# Predicted effects of mutations in a minibinder against an ArsR family transcriptional regulator

The target is an ArsR family transcriptional regulator from Halomicrobium.

Target sequence: MDGPDSDDTAWHVVAEHDDAAALIDTLLELDPEASFTKTELSDRADVPLKSLYLNGTLDAVTELGLLEKRERDGEEPLYSVDDDSDAFAAARSFGNVTRAAASTEP

Starting binder: SEEEEEEEEEIVKEIMAELAESIKEGVENGESAEDIIARAYRKMFRLIRKKAKGKALSRRAMRKLRAFLFLIYLQLLLRAKQ

Predicted structure:
């Protein structure tokens, strides 16, 4: 079986998109009931708007399932955390696993 | 400073590479995604102490390491559903 490793995919995303890491970390803590414009996400993550827009970072994170994009008539799109997604469930579980791992650190 | 940021980025890349090897071993051994990531997370702190000579990494660097491990965790979980 010729499967690429999942760590290669994650390495590529983080290595190619420094701002992706900052956005992902921010999304892990957002209120799932809130919605944001890309400018608001840029401000929250402390990431330049050009980086989110030009590097495809926002689109990549949305395709991972962490964000849901909602188009609006005559207005810029809104983004929200998709709390029913596998990605969000993984984010919650990740927090639990890493908190448990940290409490066993000497 | 620019020199400190460049040095930190190289440390982060080295840590990611070593964590990737640990993750590959866990996958080959059939370990659960949770066990693989817990071990990698603990190893991450050991590697930070070793490579940063006991200094704390910046918030930006820690964000990269957490995001790296999260993306791997997500991929491991998605594969397990197939």
């Amino acid at each position: 079986m010729d499967g690429p490793d999942s760590d290669d995919t994650a390495w590529h995303v983080v290595a190619e998109h420094d701002d992706a890491a900052a956005l992902i970390d921010t999304l892990l803590e957002l209120d799932p009931e809130a919605s944001f414009t890309k400018t608001e996400l840029s401000d929250r993550a402390d990431v330049p708007l050009k980086s989110l827009y030009l590097n495809g970072t926002l689109d990549a994170v949305t395709e991972l399932g962490l964000l849901e994009k909602r188009e609006r008539d005559g207005e810029e799109p809104l983004y929200s955390v998709d709390d029913d997604s596998d990605a969000f469930a993984a984010a919650r579980s990740f927090g639990n696993v890493t908190r448990a791992a940290a409490s066993t650190e000497p | 400073s620019e020199e400190e940021e460049e040095e930190e980025e190289e440390i982060v890349k080295e840590i990611m590479a070593e964590l990737a090897e640990s993750i590959k071993e866990g996958v080959e051994n059939g370990e659960s995604a949770e066990d693989i990531i817990a071990r990698a997370y603990r190893k991450m702190f050991r590697l930070i102490r070793k490579k940063a000579k006991g200094k704390a990494l910046s918030r930006r660097a820690m964000r990269k390491l957490r995001a790296f491990l999260f993306l791997i965790y997500l991929q491991l979980l998605l594969r397990a559903k197939q």

Every verdict on binding below rests on a predicted score for the interface, and the structures are likewise computed; nothing was measured.

## Round 1: A20N and R42Q

The variant with A20N (helix 1) and R42Q (helix 2) was predicted to behave as a binder equivalent to the starting design, which remained the best design so far. Binder A20 had packed on target D7, and N20 held no steady contact. Binder R42 had packed on target A101; Q42 kept that contact and added hydrogen bonds to the A101 backbone and to T104. The new polar contacts may have offset the lost arginine charge and the lost D7 contact.

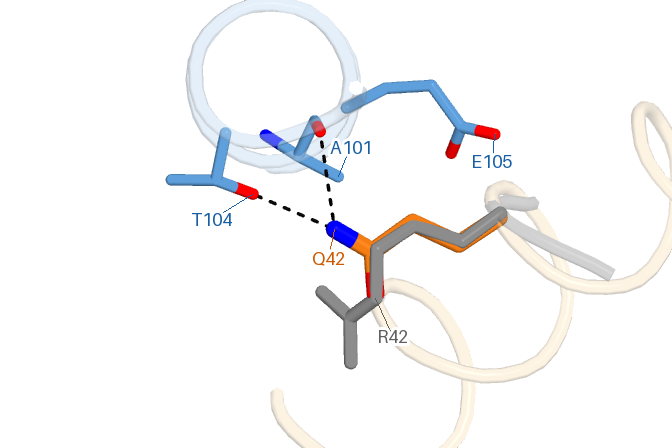
Close-up of R42Q near target residues A101, T104 and E105, with the old side chain in gray, the new one in orange and the target in blue. These views use one predicted model apiece and draw its polar contacts as dashes; the description keeps to bonds found in a majority of the models.

## Round 2: R42I and L69F

Predicted outcome for R42I (helix 2) with L69F (helix 3): a loss of affinity. The starting design stayed the best. The contacts hardly explained this, since I42 still packed on target A101, F69 still packed on target F94, and binder R66 even gained contact with F94. One possible reason is that isoleucine removed a positive charge close to an acidic part of the target, but L69F could equally have been responsible.

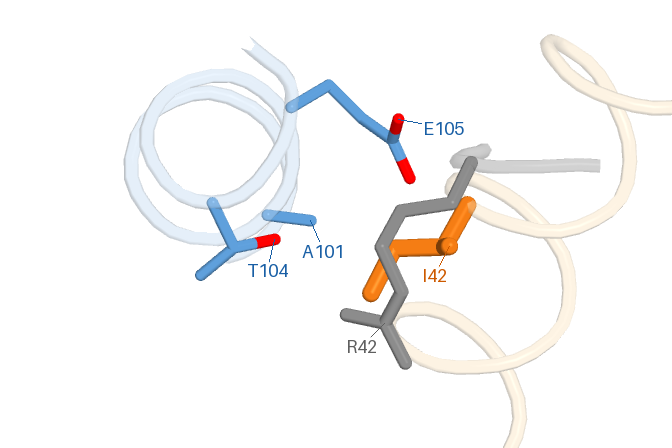
Close-up of R42I near target residues A101, T104 and E105.

## Round 3: M16L, A20D and L74Y

For the binder in complex with the target, the variant with M16L and A20D (helix 1) and L74Y (helix 3) was predicted to be affinity-enhancing, and it became the best design so far. Binder L74 had packed on target A87 and A90. Y74 kept both, reached L66 and D86, and formed a hydrogen bond to the L64 backbone. Binder M16 and A20 lost their contacts with target W11 and D7. Tyrosine probably suited this mixed site because it is both aromatic and polar, although the three mutations were not separated.

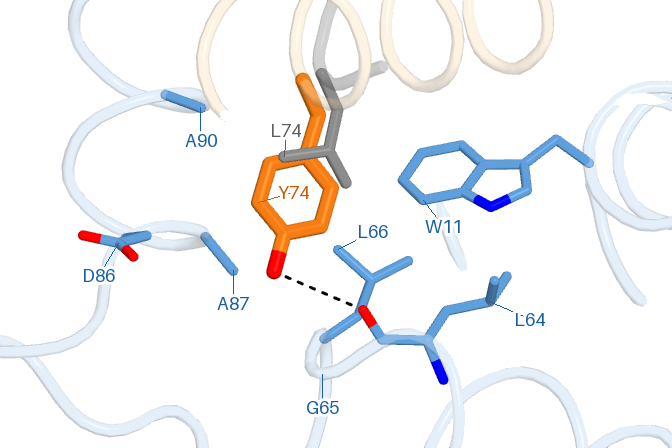
Close-up of L74Y near target residues W11, L64, G65, L66, D86, A87 and A90.

## Round 4: L69I and Y73E

L69I and Y73E, both in helix 3, were predicted to leave the binder much less sticky toward the target, and the round 3 design was kept. Binder L69 had packed on target F94, while Y73 had packed on S93 and F94 and hydrogen-bonded to S93. The model could not place the variant with confidence, so its new contacts cannot be read. Glutamate probably fitted poorly at 73, where it replaced an aromatic ring beside F94 with a negative charge.

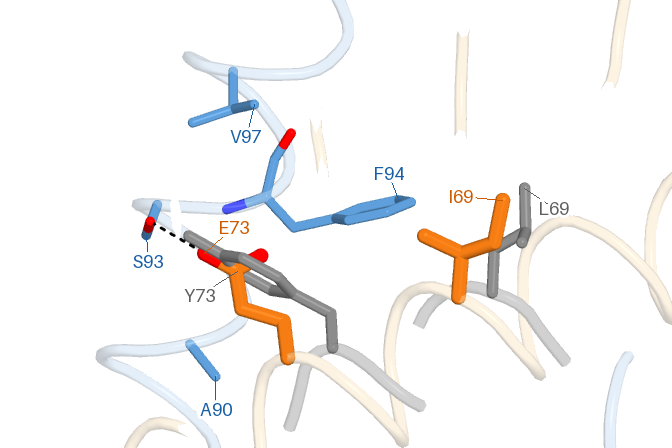
Close-up of Y73E and L69I near target residues A90, S93, F94 and V97.

## Round 5: Y41W, R66E and F68N

The variant with Y41W (helix 2), R66E and F68N (both helix 3) was predicted to behave as a badly compromised binder, and the round 3 design stayed the best. W41 kept target T98, adding F94 and a hydrogen bond to the T98 backbone. N68 only grazed target A15, where F68 had held no steady contact. Binder R66 had formed a salt bridge with target D25, whereas E66 set two negative charges near each other, a likely contributor to the loss. Binder R63 also lost its hydrogen bonds to T26 and the A22 backbone.

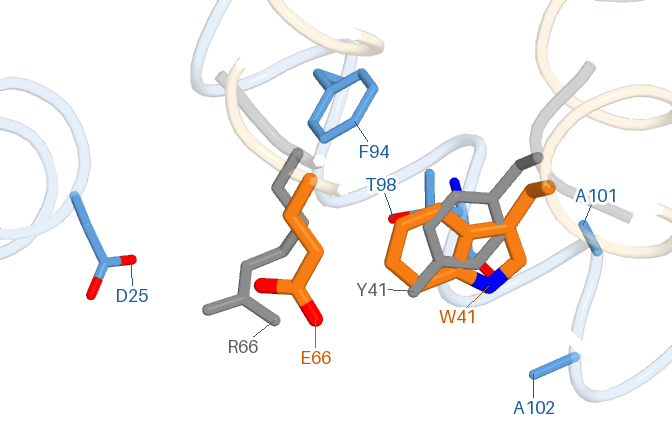
Close-up of Y41W and R66E near target residues D25, F94, T98, A101 and A102.

## Round 6: L69F, F70Y and R79Q

Predicted outcome for L69F, F70Y and R79Q, all in helix 3: a large loss of affinity. The round 3 design was retained. Y70 kept every target contact of F70 (I24, L28, L66, A90, A91 and F94) and added a hydrogen bond to the A87 backbone. F69 still packed on F94, and position 79 touched nothing steadily before or after. Binder R63, however, lost its hydrogen bonds to T26 and the A22 backbone. A polar hydroxyl may have been costly among so many nonpolar neighbors, though the round does not isolate it.

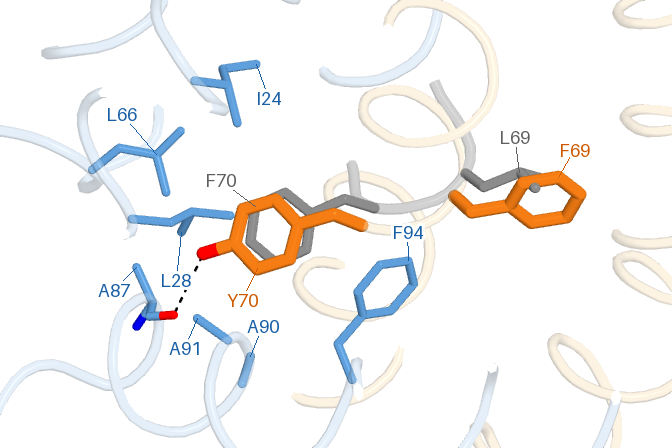
Close-up of F70Y and L69F near target residues I24, L28, L66, A87, A90, A91 and F94.

## Round 7: R42I, R66K and Y74L

For the binder in complex with the target, the variant with R42I (helix 2), R66K and Y74L (both helix 3) was predicted to be strongly affinity-reducing, so the round 3 design remained the best. I42 packed on target A101 and E105, and K66 preserved the salt bridge with D25. L74 kept A87 and A90 but lost L66, D86 and the hydrogen bond to the L64 backbone. Losing the tyrosine's ring and hydroxyl probably hurt, but binder R63 also lost two hydrogen bonds, and the mutations were made together.

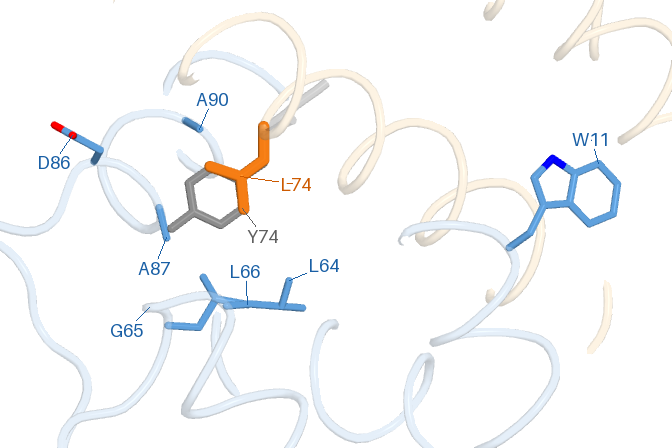
Close-up of Y74L near target residues W11, L64, G65, L66, D86, A87 and A90.

## Round 8: K43L, A61G and I72S

K43L (helix 2), A61G and I72S (both helix 3) were predicted to make the binder stickier toward the target, and this variant became the best design so far. None of the three positions held a steady target contact either before or after the change. The contacts therefore do not explain the gain, and no single mutation can be credited with it.

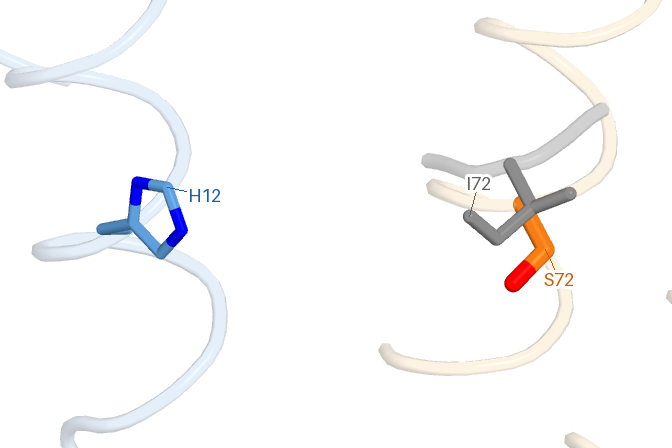
Close-up of I72S near target residue H12.

## Round 9: I37N and Y74M

The variant with I37N (helix 2) and Y74M (helix 3) was predicted to behave as a severely compromised binder, and the round 8 design was kept. Binder I37 had packed on target F94. Y74 had packed on W11, L66, D86, A87 and A90, with a hydrogen bond to the L64 backbone. No reliable placement emerged for the variant. Asparagine probably suited the greasy F94 surface less well than isoleucine, while methionine gave up the aromatic ring; either could have contributed.

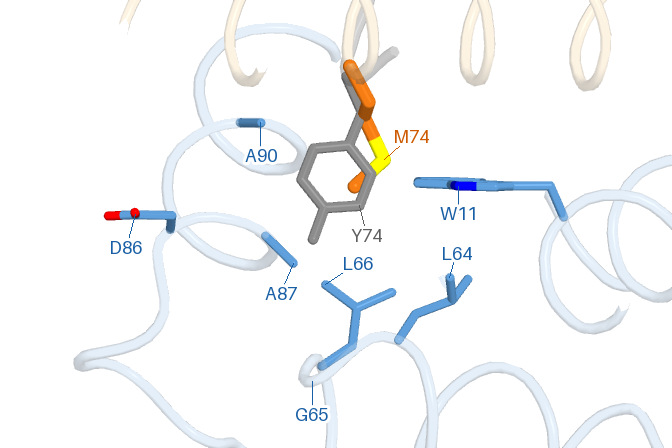
Close-up of Y74M near target residues W11, L64, G65, L66, D86, A87 and A90.

## Round 10: A38V, L71I and Y74V

Predicted outcome for A38V (helix 2), L71I and Y74V (both helix 3): a large loss of affinity. The round 8 design stayed the best. Binder A38 had only grazed target V97 and A101, but L71 had packed on W11, V14, A15 and I24, and Y74 had held its broad site around A87 and A90. The variant's pose was too uncertain to interpret. Valine is smaller than tyrosine and has no ring or hydroxyl, which may have left site 74 underfilled.

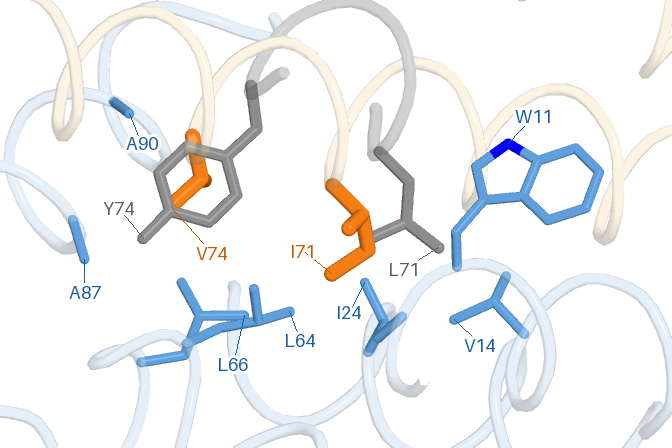
Close-up of Y74V and L71I near target residues W11, V14, I24, L64, L66, A87 and A90.

## Round 11: R66Y, Y73V and L77M

For the binder in complex with the target, the variant with R66Y, Y73V and L77M, all in helix 3, was predicted to be strongly affinity-reducing, and the round 8 design was retained. Before the change, binder R66 bridged to target D25, Y73 packed on S93 and F94 with a hydrogen bond to S93, and L77 packed on A90. The model settled on no dependable pose afterward. Removing the positive charge opposite D25 is a plausible cause, but not an isolated one.

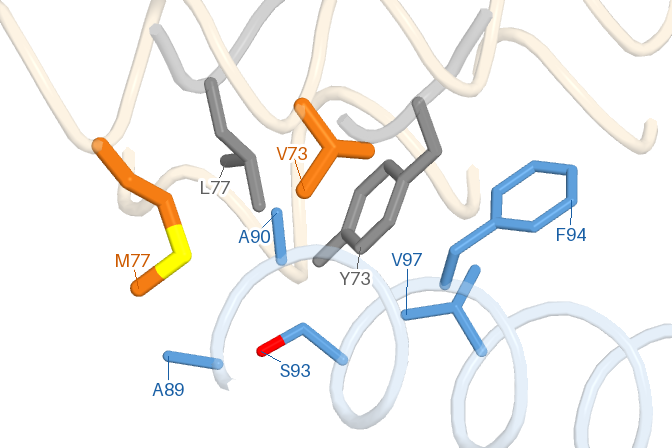
Close-up of Y73V and L77M near target residues A89, A90, S93, F94 and V97.

## Round 12: E34L, L71Y and Q75S

E34L (helix 2), L71Y and Q75S (both helix 3) were predicted to render the binder far less sticky toward the target, so the round 8 design remained the best. L34 still packed on target V97. Y71 kept W11 but lost V14, A15 and I24, and S75 lost the contact Q75 had made with W11. Binder R63 also lost its hydrogen bonds to T26 and the A22 and A45 backbones. The bulkier, more polar tyrosine probably suited the nonpolar site at 71 less well than leucine.

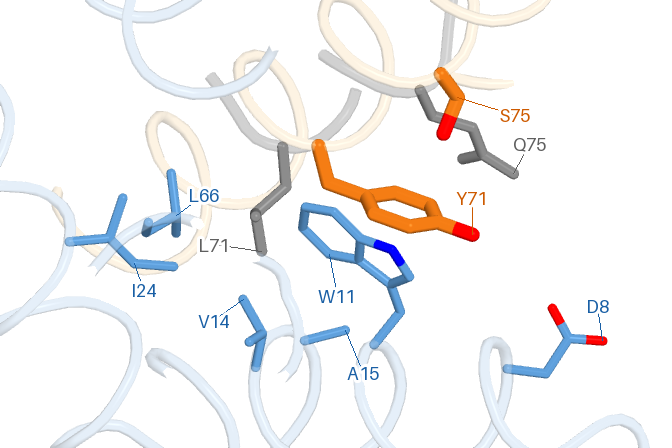
Close-up of L71Y and Q75S near target residues D8, W11, V14, A15, I24 and L66.

## Round 13: E34V, R63F and Y74W

The variant with E34V (helix 2), R63F and Y74W (both helix 3) was predicted to behave as a heavily compromised binder, and the round 8 design was kept. V34 still packed on target V97. Binder R63 had formed a salt bridge with D25 and hydrogen bonds to T26 and the A22 and A45 backbones; F63 only packed on A21 and A22. W74 packed on L64, A87 and A90 but lost the hydrogen bond to L64. An uncharged ring could not replace arginine's charge opposite D25, a likely part of the loss.

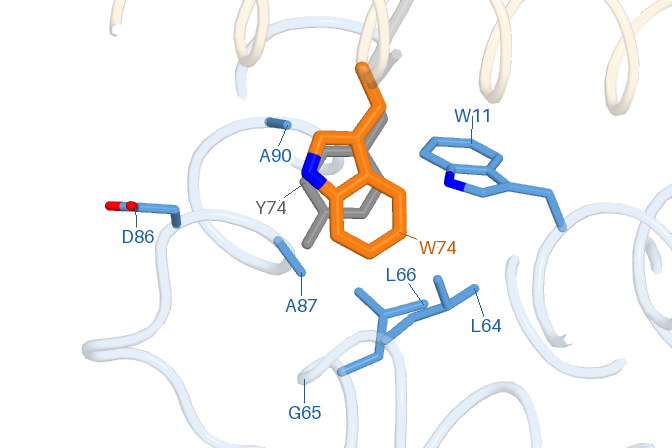
Close-up of Y74W near target residues W11, L64, G65, L66, D86, A87 and A90.

## Round 14: Y41F, R42A and R66Q

Predicted outcome for Y41F, R42A (both helix 2) and R66Q (helix 3): a large loss of affinity. The round 8 design stayed the best. Binder Y41 had packed on target T98, R42 on A101, and R66 had bridged to D25. The modelled pose was not trustworthy, so the replacement contacts are unknown. Two positive charges disappeared at once, which probably weakened the match to an acidic target surface.

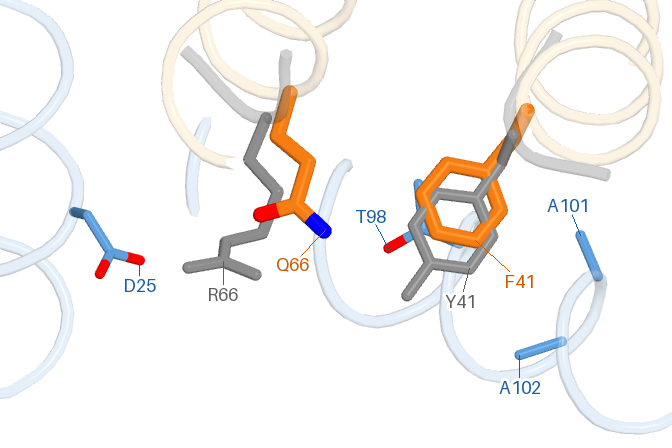
Close-up of Y41F and R66Q near target residues D25, T98, A101 and A102.

## Round 15: R66K, A67H and Q75S

For the binder in complex with the target, the variant with R66K, A67H and Q75S, all in helix 3, was predicted to be strongly affinity-reducing, and the round 8 design was retained. The whole pose shifted. K66 lost the salt bridge with target D25 and merely brushed F94. H67 packed on V14, A20 and A21, where A67 had packed on A21 and I24, and S75 made only slight contact with W11. Histidine is much larger than alanine, which may have helped displace the helix.

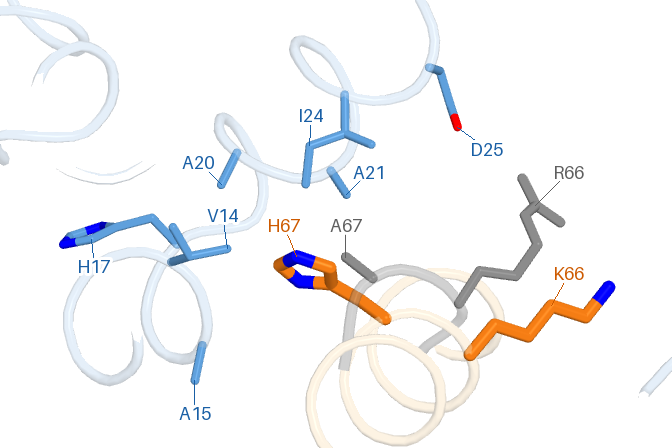
Close-up of A67H and R66K near target residues V14, A15, H17, A20, A21, I24 and D25.

## Round 16: L69M and Y74F

L69M and Y74F, both in helix 3, were predicted to make the binder no more or less sticky toward the target, and the round 8 design remained the best. M69 still packed on target F94. F74 kept L66, D86 and A87 as well as A90, and gained G65, but lost W11 and the hydrogen bond to the L64 backbone. The aromatic ring at 74 therefore seemed to matter more than the hydroxyl, unless L69M masked a cost.

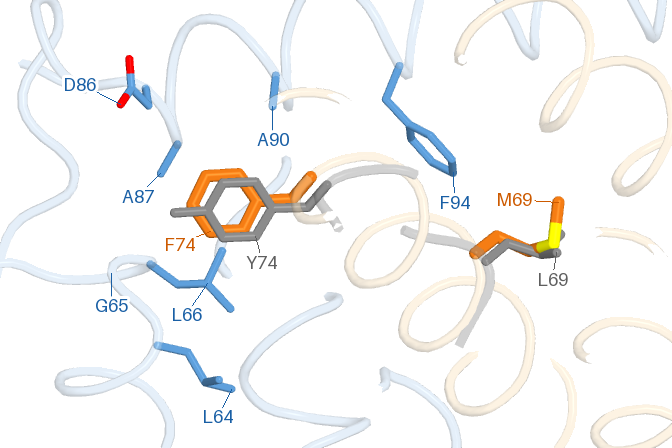
Close-up of Y74F and L69M near target residues L64, G65, L66, D86, A87, A90 and F94.

## Round 17: R60N, R63D and K64L

The variant with R60N, R63D and K64L, all in helix 3, was predicted to behave as a severely compromised binder, and the round 8 design was kept. Binder R60 and K64 had both bridged to target D18, and R63 had bridged to D25 while forming several hydrogen bonds. N60 and D63 held no steady contact, and L64 just touched W11. Replacing three positive charges with two neutral side chains and a negative one was probably a poor match for D18 and D25.

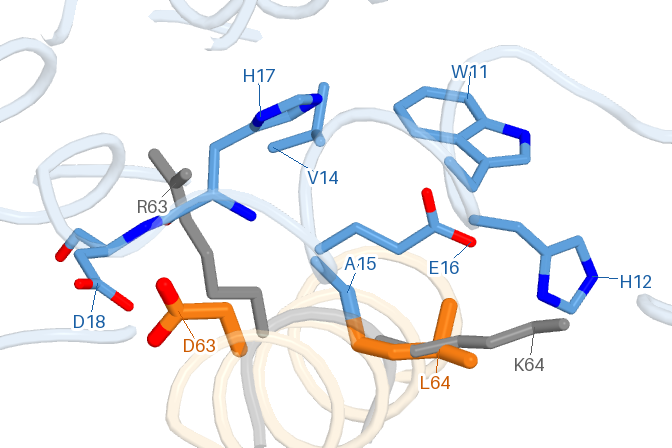
Close-up of R63D and K64L, with the old binder laid onto the new pose, near target residues W11, H12, V14, A15, E16, H17 and D18.

## Round 18: E28K and Q75L

Predicted outcome for E28K (helix 1) and Q75L (helix 3): a gain of affinity. This variant became the best design so far. Position 28 held no steady target contact before or after. Binder Q75 had packed on target W11, while L75 packed on T9. Elsewhere, binder L16 gained A15, D20 gained W11, and K64 gained a hydrogen bond to the A15 backbone, while L71 lost I24. Leucine's nonpolar side chain may have suited the site better than glutamine, but E28K was not ruled out as the source.

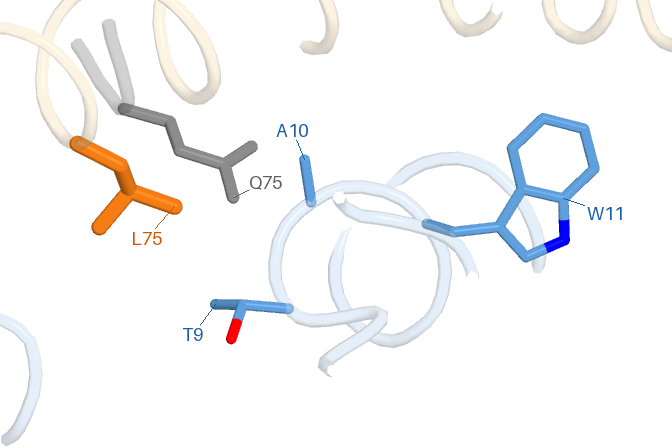
Close-up of Q75L near target residues T9, A10 and W11.

## Final design

The round 18 variant was the overall best, with a confident modelled interface and a predicted affinity far better than that of the starting design. It carried M16L, A20D, E28K, K43L, A61G, I72S, L74Y and Q75L.

Final binder: SEEEEEEEEEIVKEILAELDESIKEGVKNGESAEDIIARAYRLMFRLIRKKAKGKALSRRGMRKLRAFLFLSYYLLLLRAKQ

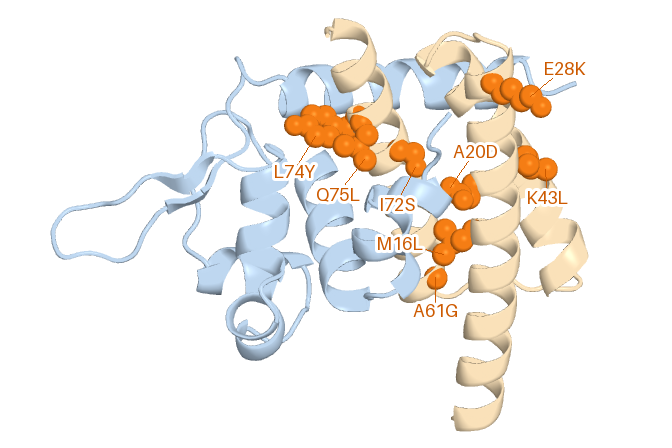
The whole final complex, with the target in pale blue, the binder in pale orange and the side chains that differ from the start as orange spheres.

## What this target wants from a binder

No mutation was tested alone, so these lessons are what the predictions favor, not proven rules.

Helix 3 carried most of the interface. Its positive side chains faced target acids: R60 and K64 met D18, while R63 and R66 met D25. Every round that replaced any of them lost badly. At 66 even lysine appeared only in losing rounds, once with its salt bridge intact, so arginine is the safer choice.

Between these charges, the target offers a greasy surface that includes I24, L28, L66, A87, A90 and F94. The predictions favor phenylalanine at 70, leucine at 71 and tyrosine at 73. Position 74 favors an aromatic residue: tyrosine came with a gain and phenylalanine held level, while leucine, methionine, valine and the larger tryptophan all appeared in losing rounds. Position 69 tolerated methionine, position 67 is best kept small, and leucine at 75 is preferred to serine.

Helix 2 played a supporting part, with I37 on F94, Y41 on T98 and R42 on A101. At 42, glutamine was tolerated, whereas isoleucine and alanine came only with losses.

What to avoid is negative charge facing D18 or D25, and polar or charged replacements in the greasy patch. Preserved contacts are no guarantee, as F70Y showed, and some gains came with changes at positions that touched nothing.